# Mutational analysis of a helical minibinder modelled on MraZ

The target site posed a mixed chemical problem. A nonpolar patch, built from aromatic and aliphatic side chains, lay beside strand edges with exposed backbone groups, and charged residues of both signs surrounded it. A binder therefore had to bury greasy surface, satisfy polar backbone and match charge within one small footprint. The target was the transcriptional regulator MraZ from Nitrospinota, a member of a bacterial family of DNA-binding proteins.

Target sequence: MNGFLGTYQTSLDDKGRFNVPVKFRSVLEKECTSQLVMTYMNGYLIVFPQKEWARNKERLQDLDTTNNDDRKKIRKIVSRAVEVEIKSGKLLIPANQRDTAEIDVQGEIVLVGMLESFEIWSKQRWLEAEQDED

The binder was a 74-residue minibinder whose two helices both faced the target.

Starting design: DEEEEQELKMFENTMGLILELIGKPMAKIEKIFEEAAENNGKLSPEQEKKLAKQLRKLIRHMKWLPELIEDFLQ

Predicted starting complex, target first:
């Protein structure tokens, strides 16, 4: 199975852009797209190729949840989604997404491949999550 | 070239991240062995459990190195 694999640390430039790893760009080239969707998910940002976002959105909308907490989380994920595009190997994290994920311009981030998507974490938040998994 | 330089920097940063994750379990292991040395070289069952936990953390984090290195060498 092909997909986004691996974990990388990089940083944002002064405009909030980061270099997308070559291996992640290769996945997108195979799907012939530079169009992505970025949203916030409980402490980190998650990025999908447009095609995978459409599939995931349909699944979320088909769920009949009676759990109000789960419904609120799903609504926030969908309402916070923004379209983004890789330009010259870089991806911009919009300011609202940076603020929500506690990521500063020029700050350090961790990129985590999740097969059909990848995650963007502030380095500090990612380290706390990894170390708390004791 | 610029792309190669950026990939090298990302590799270096990611190597540093792995080393940072290894540091805490290594320190806890060292402390366990220091306590065992004070107790005639013996580990209690509780200390054995803590040691195994920290060793598993080391293994988990160290498994990333071969993959990261192989990817970079490609």
């Amino acid at each position: 199975m092909n997909g986004f694999l691996g974990t990388y640390q990089t940083s944002l430039d002064d405009k909030g852009r980061f270099n997308v790893p070559v291996k992640f760009r290769s996945v997108l080239e195979k799907e012939c797209t530079s169009q992505l969707v970025m949203t916030y998910m409980n402490g980190y940002l998650i990025v999908f190729p447009q095609k995978e976002w459409a599939r995931n959105k349909e699944r979320l909308q088909d769920l009949d949840t009676t759990n109000n907490d789960d419904r609120k989380k799903i609504r926030k994920i969908v309402s916070r989604a923004v379209e983004v595009e890789i330009k010259s190997g870089k991806l911009l994290i919009p300011a609202n997404q940076r603020d929500t994920a506690e990521i500063d311009v020029q700050g350090e981030i961790v990129l985590v491949g999740m097969l059909e998507s990848f995650e963007i974490w502030s380095k500090q938040r990612w380290l706390e999550a990894e170390q708390d998994e004791d | 070239d610029e792309e190669e330089e950026q990939e090298l920097k990302m590799f270096e940063n990611t190597m540093g991240l792995i080393l940072e994750l290894i540091g805490k379990p290594m320190a806890k292991i060292e402390k366990i062995f220091e306590e065992a040395a004070e107790n005639n070289g013996k580990l209690s069952p509780e200390q054995e459990k803590k040691l195994a936990k920290q060793l598993r953390k080391l293994i988990r984090h160290m498994k990333w190195l071969p993959e990261l290195i192989e990817d970079f060498l490609q």

In the starting model, helix 1 of the binder set Met10, Thr14, Leu17 and Leu21 against the target's strands and its C-terminal helix. Helix 2 contributed Trp64, which packed on target Thr7 and Trp126. Salt bridges ringed this core, among them binder Glu3 with target Arg25, Glu20 with Lys123, Arg60 with Glu130 and Asp71 with Lys23.

No binding experiment informs this account: the structures and the outcomes alike were computed. Each candidate was compared with the baseline, the best design up to that point, and replaced it only if the modelled interface improved.

## 1. p.Glu7Tyr + p.Asp71Met

This candidate changed one residue on each binder helix, and the modelled interface deteriorated severely. The baseline was kept. Glu7 had packed on target Val22 and hydrogen-bonded to its backbone, while Asp71 had formed a salt bridge with Lys23. The model could not place the mutant reliably, so its new contacts cannot be read. Both mutations removed a negative charge, and the loss of Asp71's partnership with Lys23 may have contributed.

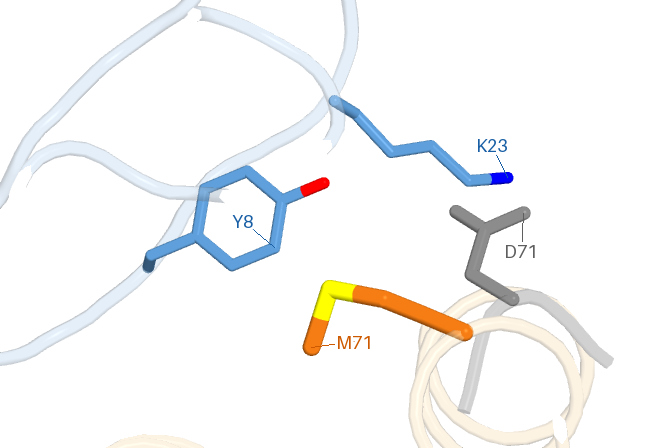
Close-up of p.Asp71Met near target residues Tyr8 and Lys23, with the old side chain in gray, the new one in orange and the target's residues in blue. These views use one predicted model apiece and draw its polar contacts as dashes; the description keeps to bonds found in a majority of the models.

## 2. p.Gln6Asn + p.Met10Asp + p.Asn13Asp

Three helix 1 mutations were combined here, and the modelled interface deteriorated, leaving the baseline in place. Gln6 had packed on target Asn19, Met10 on Tyr8, Thr10, Asn19 and Pro21, and Asn13 on Gln9. No dependable pose was obtained for the mutant. A plausible inference is that a charged aspartate at position 10 suited the surroundings of Tyr8 and Pro21 poorly, though the three effects cannot be separated.

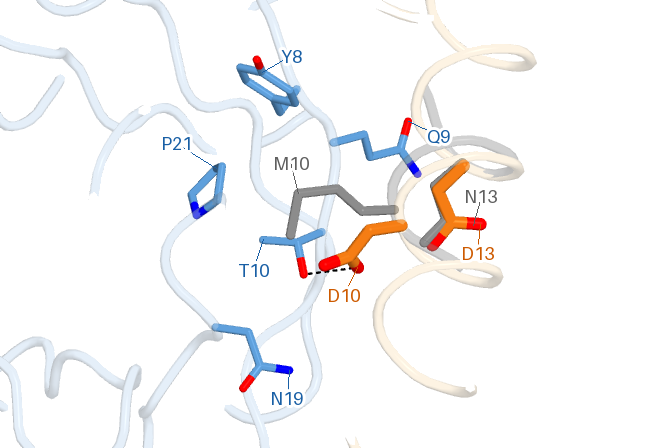
Close-up of p.Met10Asp and p.Asn13Asp, with target residues Tyr8, Gln9, Thr10, Asn19 and Pro21.

## 3. p.Lys24Tyr

With this single mutation on helix 1, the modelled interface improved, and the candidate became the baseline. Lys24 had only packed on target Gln131. Tyr24 kept that packing and added a hydrogen bond to the same residue, while the neighbouring binder Leu21 gained contact with Glu130. Tyrosine probably suited the position because it combines an aromatic surface with a polar hydroxyl.

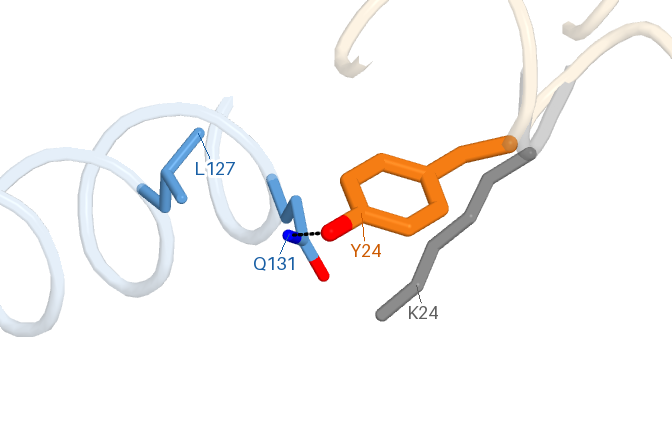
Close-up of p.Lys24Tyr, with target residues Leu127 and Gln131.

## 4. p.Asn13Gln + p.His61Tyr

One mutation fell on each helix, and together they gave an improved modelled interface; both were carried forward. Asn13 had packed on target Gln9 alone. Gln13 also packed on Thr10 and hydrogen-bonded to Ser11, perhaps because its longer amide side chain reached further. On helix 2, His61 had made little contact with Glu130, whereas Tyr61 packed on it and formed a hydrogen bond. The gain cannot be divided between the two.

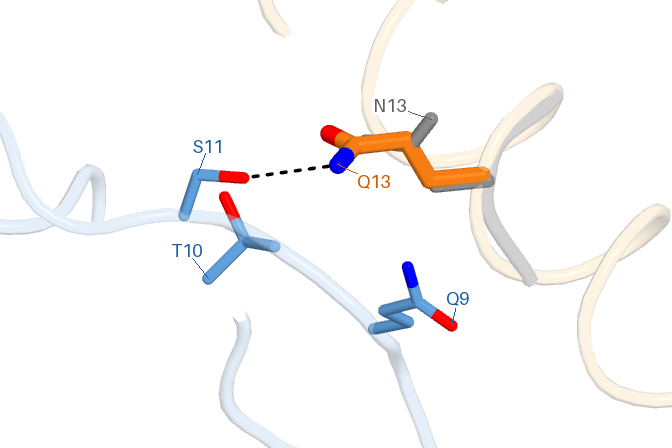
Close-up of p.Asn13Gln, with target residues Gln9, Thr10 and Ser11.

## 5. p.Ile59Arg

Replacing this helix 2 isoleucine with arginine left the modelled interface essentially unchanged, and the baseline stood. Neither side chain had a stable contact with the target. The likely reason for the neutral result is simply that the position lay outside the interface, so that even a change from nonpolar to positively charged had little to act upon.

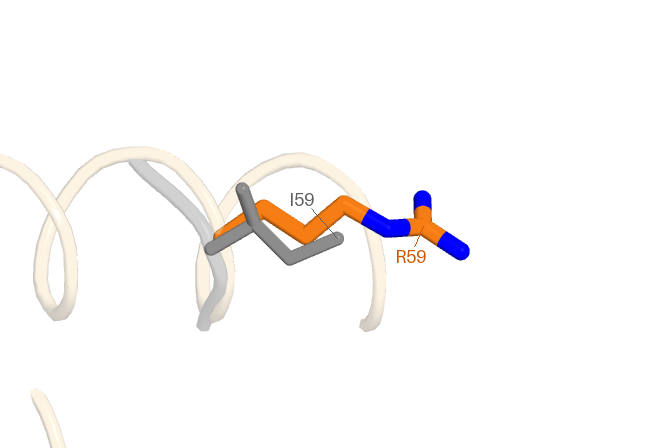
Close-up of p.Ile59Arg, where no target residue is close enough to be drawn.

## 6. p.Leu43Met

This mutation lay in the loop between the helices, and the modelled interface stayed level with the baseline, which was retained. Leu43 had not touched the target consistently, nor did Met43. Asp71 of the binder gained packing on target Lys23, but without any accompanying overall gain. Exchanging one nonpolar side chain for another away from the target would be expected to matter little.

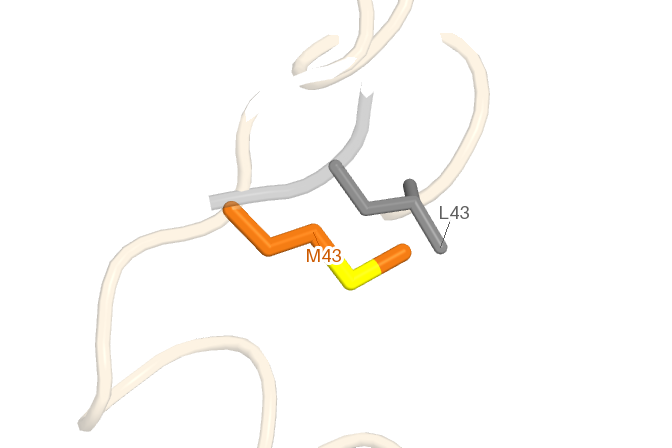
Close-up of p.Leu43Met, where no target residue is close enough to be drawn.

## 7. p.Lys9Glu

Here a positive charge on helix 1 became a negative one, yet the modelled interface neither improved nor deteriorated appreciably. The baseline was not replaced. Position 9 made no lasting target contact in either form. Binder Gln13 picked up a hydrogen bond to target Gln9, evidently without much consequence. The charge reversal probably had little effect because no target residue was in contact with it.

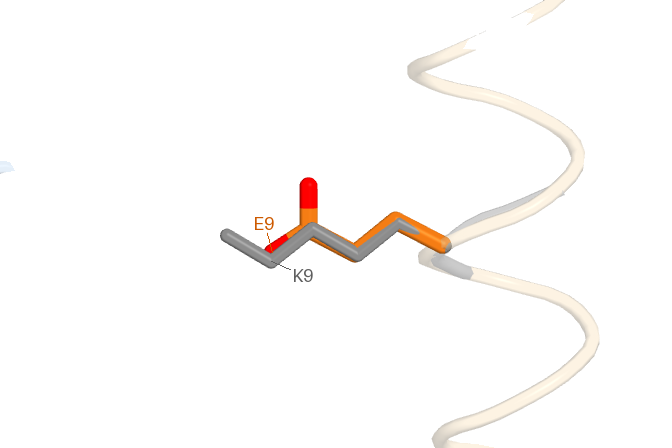
Close-up of p.Lys9Glu, where no target residue is close enough to be drawn.

## 8. p.Leu19Phe + p.Leu21Ala + p.Pro25Ala

These three helix 1 mutations together improved the modelled interface, and all were carried forward. Leu21 had packed on target Trp126 and Leu127; Ala21 made no stable contact. Positions 19 and 25 had none before or after. Tyr24 gained packing on Leu127, while Tyr61 lost its packing on Glu130. The smaller alanine may have left Tyr24 more room at Leu127, but the contacts do not show which mutation was responsible.

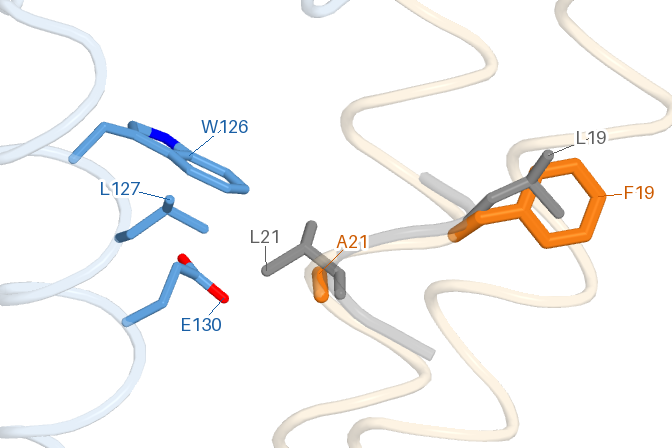
Close-up of p.Leu21Ala and p.Leu19Phe, with target residues Trp126, Leu127 and Glu130.

## 9. p.Thr14Ala + p.Glu70Lys

Pairing a helix 1 mutation with one on helix 2 caused the modelled interface to deteriorate severely, so the baseline remained. Thr14 had packed on target Tyr8, and its side chain had hydrogen-bonded to the backbone of Gln9; Glu70 had no steady contact. The mutant's pose was too uncertain to interpret. Alanine cannot make a side-chain hydrogen bond, which offers a likely partial explanation, although Lys70 was not tested separately.

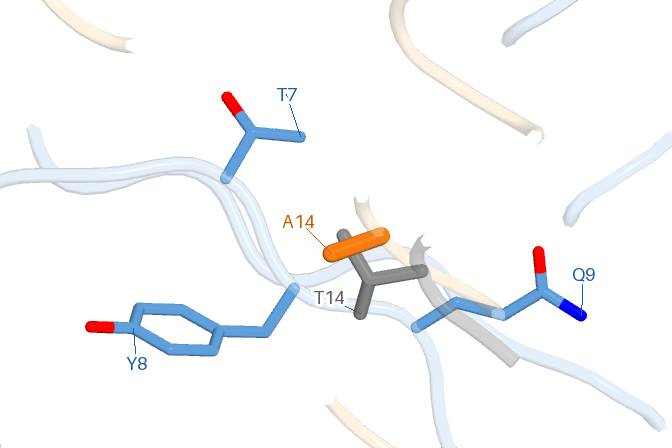
Close-up of p.Thr14Ala, with target residues Thr7, Tyr8 and Gln9.

## 10. p.Tyr24Ser + p.Trp64Ser

Serine replaced an aromatic residue on each helix, and the modelled interface deteriorated severely. The baseline was unchanged. Tyr24 had packed on target Leu127 and Gln131; Ser24 kept only a hydrogen bond to Gln131. Trp64 had packed on Thr7 and Trp126, and Ser64 held neither. A new salt bridge between binder Asp71 and target Lys23 did not compensate. The shared loss of aromatic surface probably mattered, in proportions that remain unknown.

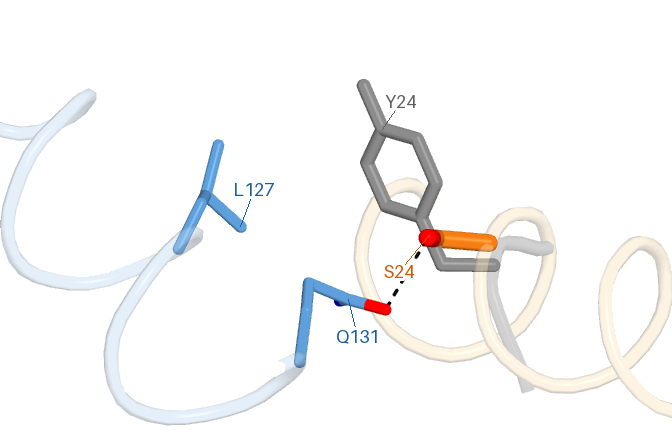
Close-up of p.Tyr24Ser, with target residues Leu127 and Gln131.

## 11. p.Lys53Arg

Exchanging one positively charged residue for another on helix 2 produced no meaningful change in the modelled interface, and the baseline was kept. Lys53 had packed on target Asp134. Arg53 lost that contact and came only marginally close to Glu133. The retained positive charge, still near acidic target residues, may account for the neutral result.

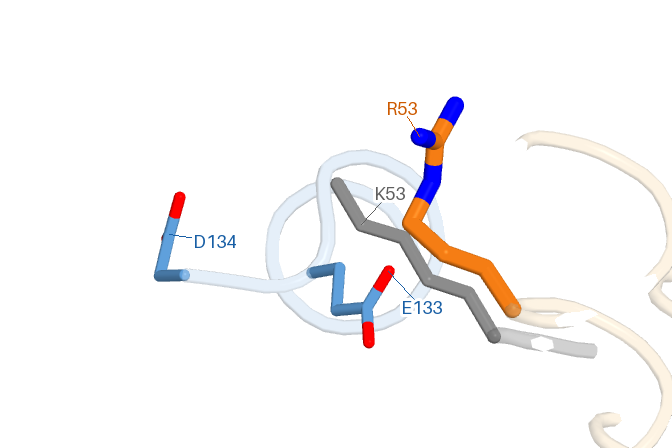
Close-up of p.Lys53Arg, with target residues Glu133 and Asp134.

## 12. p.Ile22Met + p.Pro66Ala

With one mutation on each helix, the modelled interface improved, and the pair entered the baseline. Neither position contacted the target steadily before or after. Elsewhere, binder Trp64 gained a hydrogen bond to the backbone of target Thr7 and Asp71 a salt bridge with Lys23, while Met10 lost its packing on Thr10. These gains agree with the outcome, but the contacts do not explain how the mutations produced them.

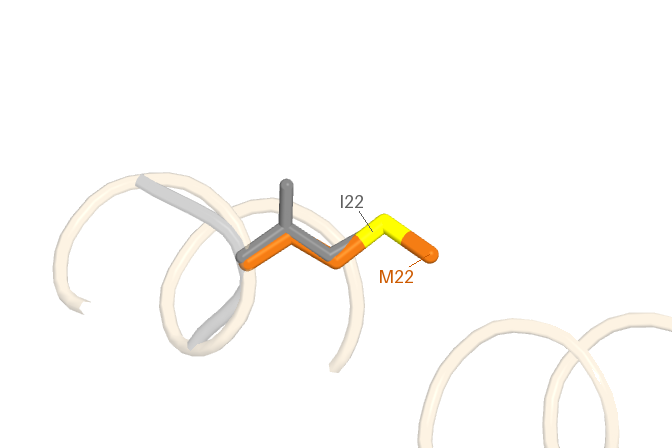
Close-up of p.Ile22Met, where no target residue is close enough to be drawn.

## 13. p.Met10Asn

This single helix 1 mutation made the modelled interface deteriorate, and the baseline was retained. Met10 had packed on target Tyr8, Asn19 and Pro21. Asn10 gave up all three contacts for a hydrogen bond to Thr10. Gln6 gained a hydrogen bond to Asn19, and Lys28 a salt bridge with Asp134, yet these did not offset the loss. Asparagine was probably too short and too polar to replace methionine's nonpolar packing.

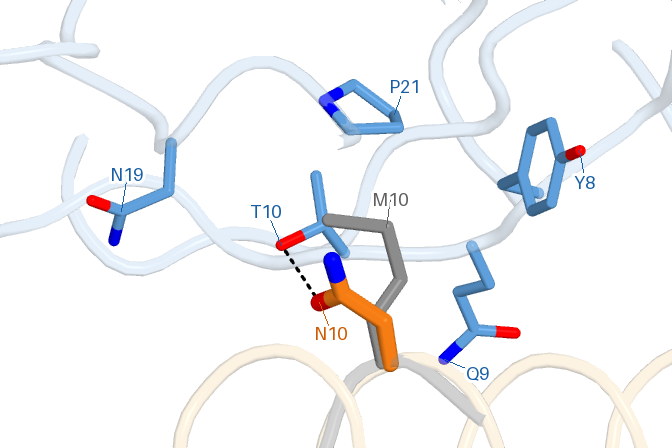
Close-up of p.Met10Asn, with target residues Tyr8, Gln9, Thr10, Asn19 and Pro21.

## 14. p.Gln6Ser + p.Leu17Gln

Both mutations lay on helix 1, and the modelled interface deteriorated severely, so neither was kept. Ser6 exchanged packing on target Asn19 for a hydrogen bond to it. Leu17 had packed on Gln9, Val110, Lys123, Trp126 and Leu127; Gln17 retained only Gln9 and Trp126. Tyr24 also lost its packing on Gln131. Placing a polar amide in a largely nonpolar pocket is a likely contributor, though Ser6 may have added to the damage.

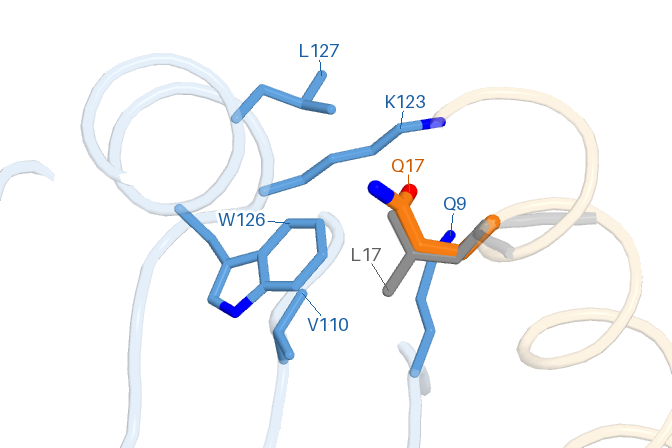
Close-up of p.Leu17Gln, with target residues Gln9, Val110, Lys123, Trp126 and Leu127.

## 15. p.Met10Gln + p.Gln13Arg

For this helix 1 pair, the modelled interface deteriorated and the baseline held. Gln10 still packed on target Tyr8 and Pro21 but no longer on Asn19. Arg13 preserved the contacts of Gln13 with Gln9, Thr10 and Ser11 and added a salt bridge with Glu108. Elsewhere, Glu3 lost its packing on Val22, and Glu7 its hydrogen bond to that residue's backbone. The added polarity at position 10 may have outweighed the new salt bridge.

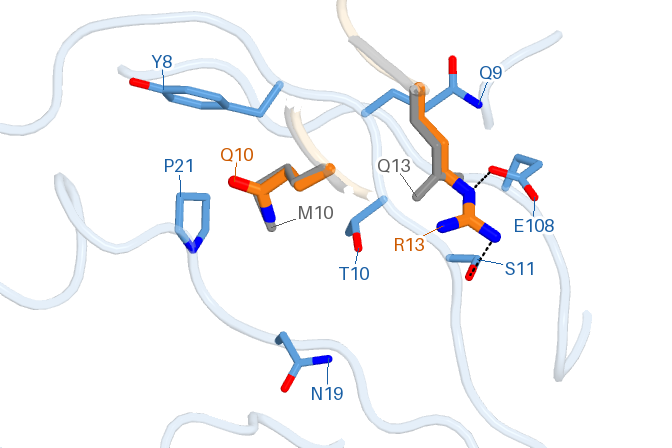
Close-up of p.Met10Gln and p.Gln13Arg, with target residues Tyr8, Gln9, Thr10, Ser11, Asn19, Pro21 and Glu108.

## 16. p.Glu7Arg + p.Met10Leu + p.Lys53Asn

Two helix 1 mutations and one on helix 2 left the modelled interface about where it had been, and the baseline was not replaced. Arg7 lost Glu7's contacts with target Val22, and Asn53 lost those of Lys53 with Asp134. Leu10 kept packing on Tyr8 and Pro21. Lys28 and Lys57 gained salt bridges with Asp134, and Gln54 a hydrogen bond to it. These gains may have balanced the losses.

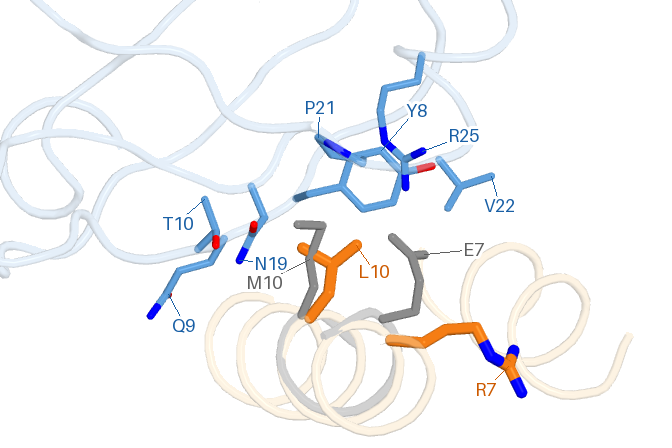
Close-up of p.Met10Leu and p.Glu7Arg, with target residues Tyr8, Gln9, Thr10, Asn19, Pro21, Val22 and Arg25.

## 17. p.Met10Gln + p.Thr14Ser + p.Leu17Phe

Three neighbouring contact positions on helix 1 were altered, and the modelled interface deteriorated severely; the baseline stayed. Gln10 kept packing only on target Pro21 and hydrogen-bonded to the backbone of Asn19. Ser14 preserved the hydrogen bond to the backbone of Gln9 but lost packing on Tyr8, consistent with its missing methyl group. Phe17 touched the same residues as Leu17. New contacts from Lys28 and Gln54 to Asp134 did not compensate, and the individual contributions remain unresolved.

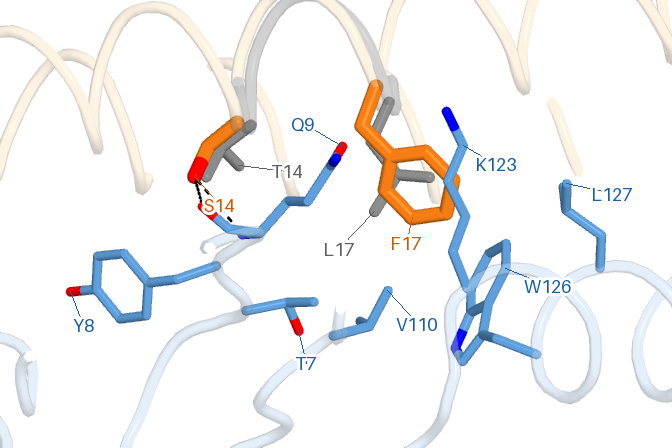
Close-up of p.Leu17Phe and p.Thr14Ser, with target residues Thr7, Tyr8, Gln9, Val110, Lys123, Trp126 and Leu127.

## 18. p.Leu17Phe + p.Trp64Gln

Combining a helix 1 mutation with one on helix 2 led to severe deterioration of the modelled interface, and the baseline was retained. Phe17 again matched every listed contact of Leu17. Trp64, however, had packed on target Thr7 and Trp126 and hydrogen-bonded to the backbone of Thr7; Gln64 kept only a marginal approach to Thr7. Loss of the large aromatic surface is the clearer explanation, but a poor fit of Phe17 cannot be excluded.

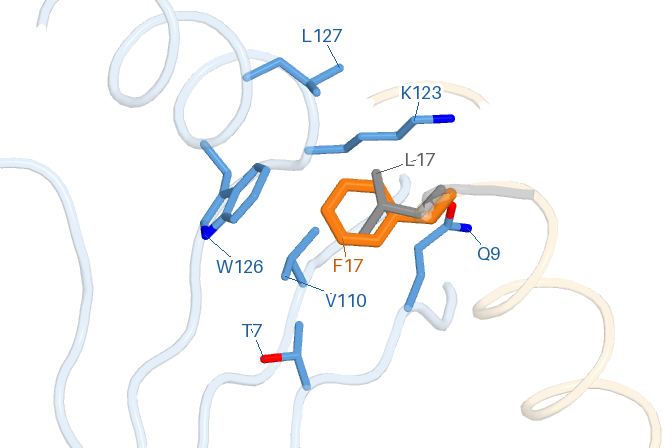
Close-up of p.Leu17Phe, with target residues Thr7, Gln9, Val110, Lys123, Trp126 and Leu127.

## 19. p.Leu17Val + p.Leu68Phe

This pair again spanned both helices; the modelled interface deteriorated, and the baseline was kept. Val17 lost packing on target Val110 but held Gln9, Lys123, Trp126 and Leu127, while Phe68 still packed on Tyr8, as Leu68 had. Hydrogen bonds from Gln13 to Ser11 and from Trp64 to the backbone of Thr7 disappeared. Valine's smaller side chain may have filled the pocket less well, although Phe68 could also have contributed.

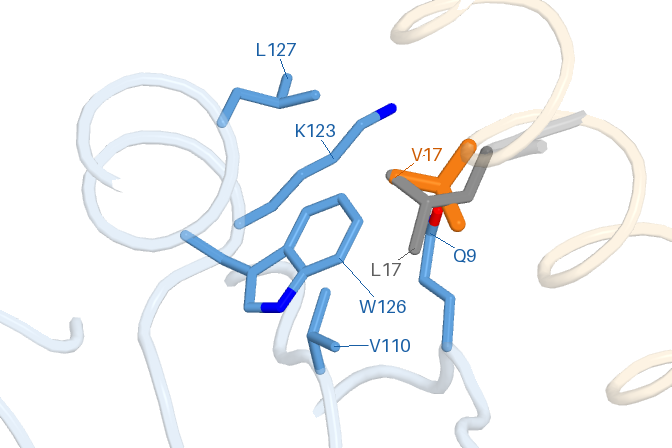
Close-up of p.Leu17Val, with target residues Gln9, Val110, Lys123, Trp126 and Leu127.

## The resulting design

The best design was the baseline established by p.Ile22Met + p.Pro66Ala, which also carried p.Lys24Tyr, p.Asn13Gln, p.His61Tyr, p.Leu19Phe, p.Leu21Ala and p.Pro25Ala. Its modelled interface was far better than that of the starting design.

Final design: DEEEEQELKMFEQTMGLIFEAMGYAMAKIEKIFEEAAENNGKLSPEQEKKLAKQLRKLIRYMKWLAELIEDFLQ

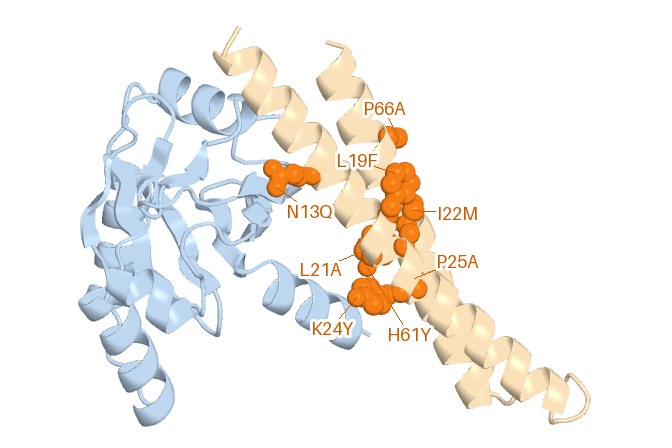
The whole final complex, with the target in pale blue, the binder in pale orange and the side chains that differ from the start as orange spheres.

## What this target wants from a binder

The predictions favored a nonpolar core flanked by specific polar contacts. At binder position 10, facing target Tyr8 and Pro21, they favored an unbranched or branched aliphatic side chain: methionine served well, and leucine was tolerated in combination, whereas asparagine alone was worse. At position 17, leucine was the best residue seen against Val110, Trp126 and Leu127. Glutamine, phenylalanine and valine all appeared in poorer candidates, but never alone.

Aromatic residues were favored at two further positions. Tyr24 improved on lysine by itself, pairing with Gln131. Trp64 covered Thr7 and Trp126, and both candidates that replaced it with a small or polar residue fared far worse, though each carried a second mutation. Thr14 appeared valuable for joining Tyr8 packing to a hydrogen bond with the Gln9 backbone; its replacements, too, were tested only in company.

At the rim, the predictions favored Gln13 near Ser11 and Tyr61 near Glu130, as a pair. Acidic residues suited the neighbourhood of Lys23, Arg25 and Lys123, and basic ones that of Glu130 and Asp134, but single rim contacts seemed replaceable: changes at Lys53 were neutral, and the loss of Glu7's contacts was tolerated in one combination. Positions 9, 43 and 59 offered little leverage. The predictions advised most strongly against trading the buried nonpolar surface for polarity, even where a new hydrogen bond or salt bridge came in return.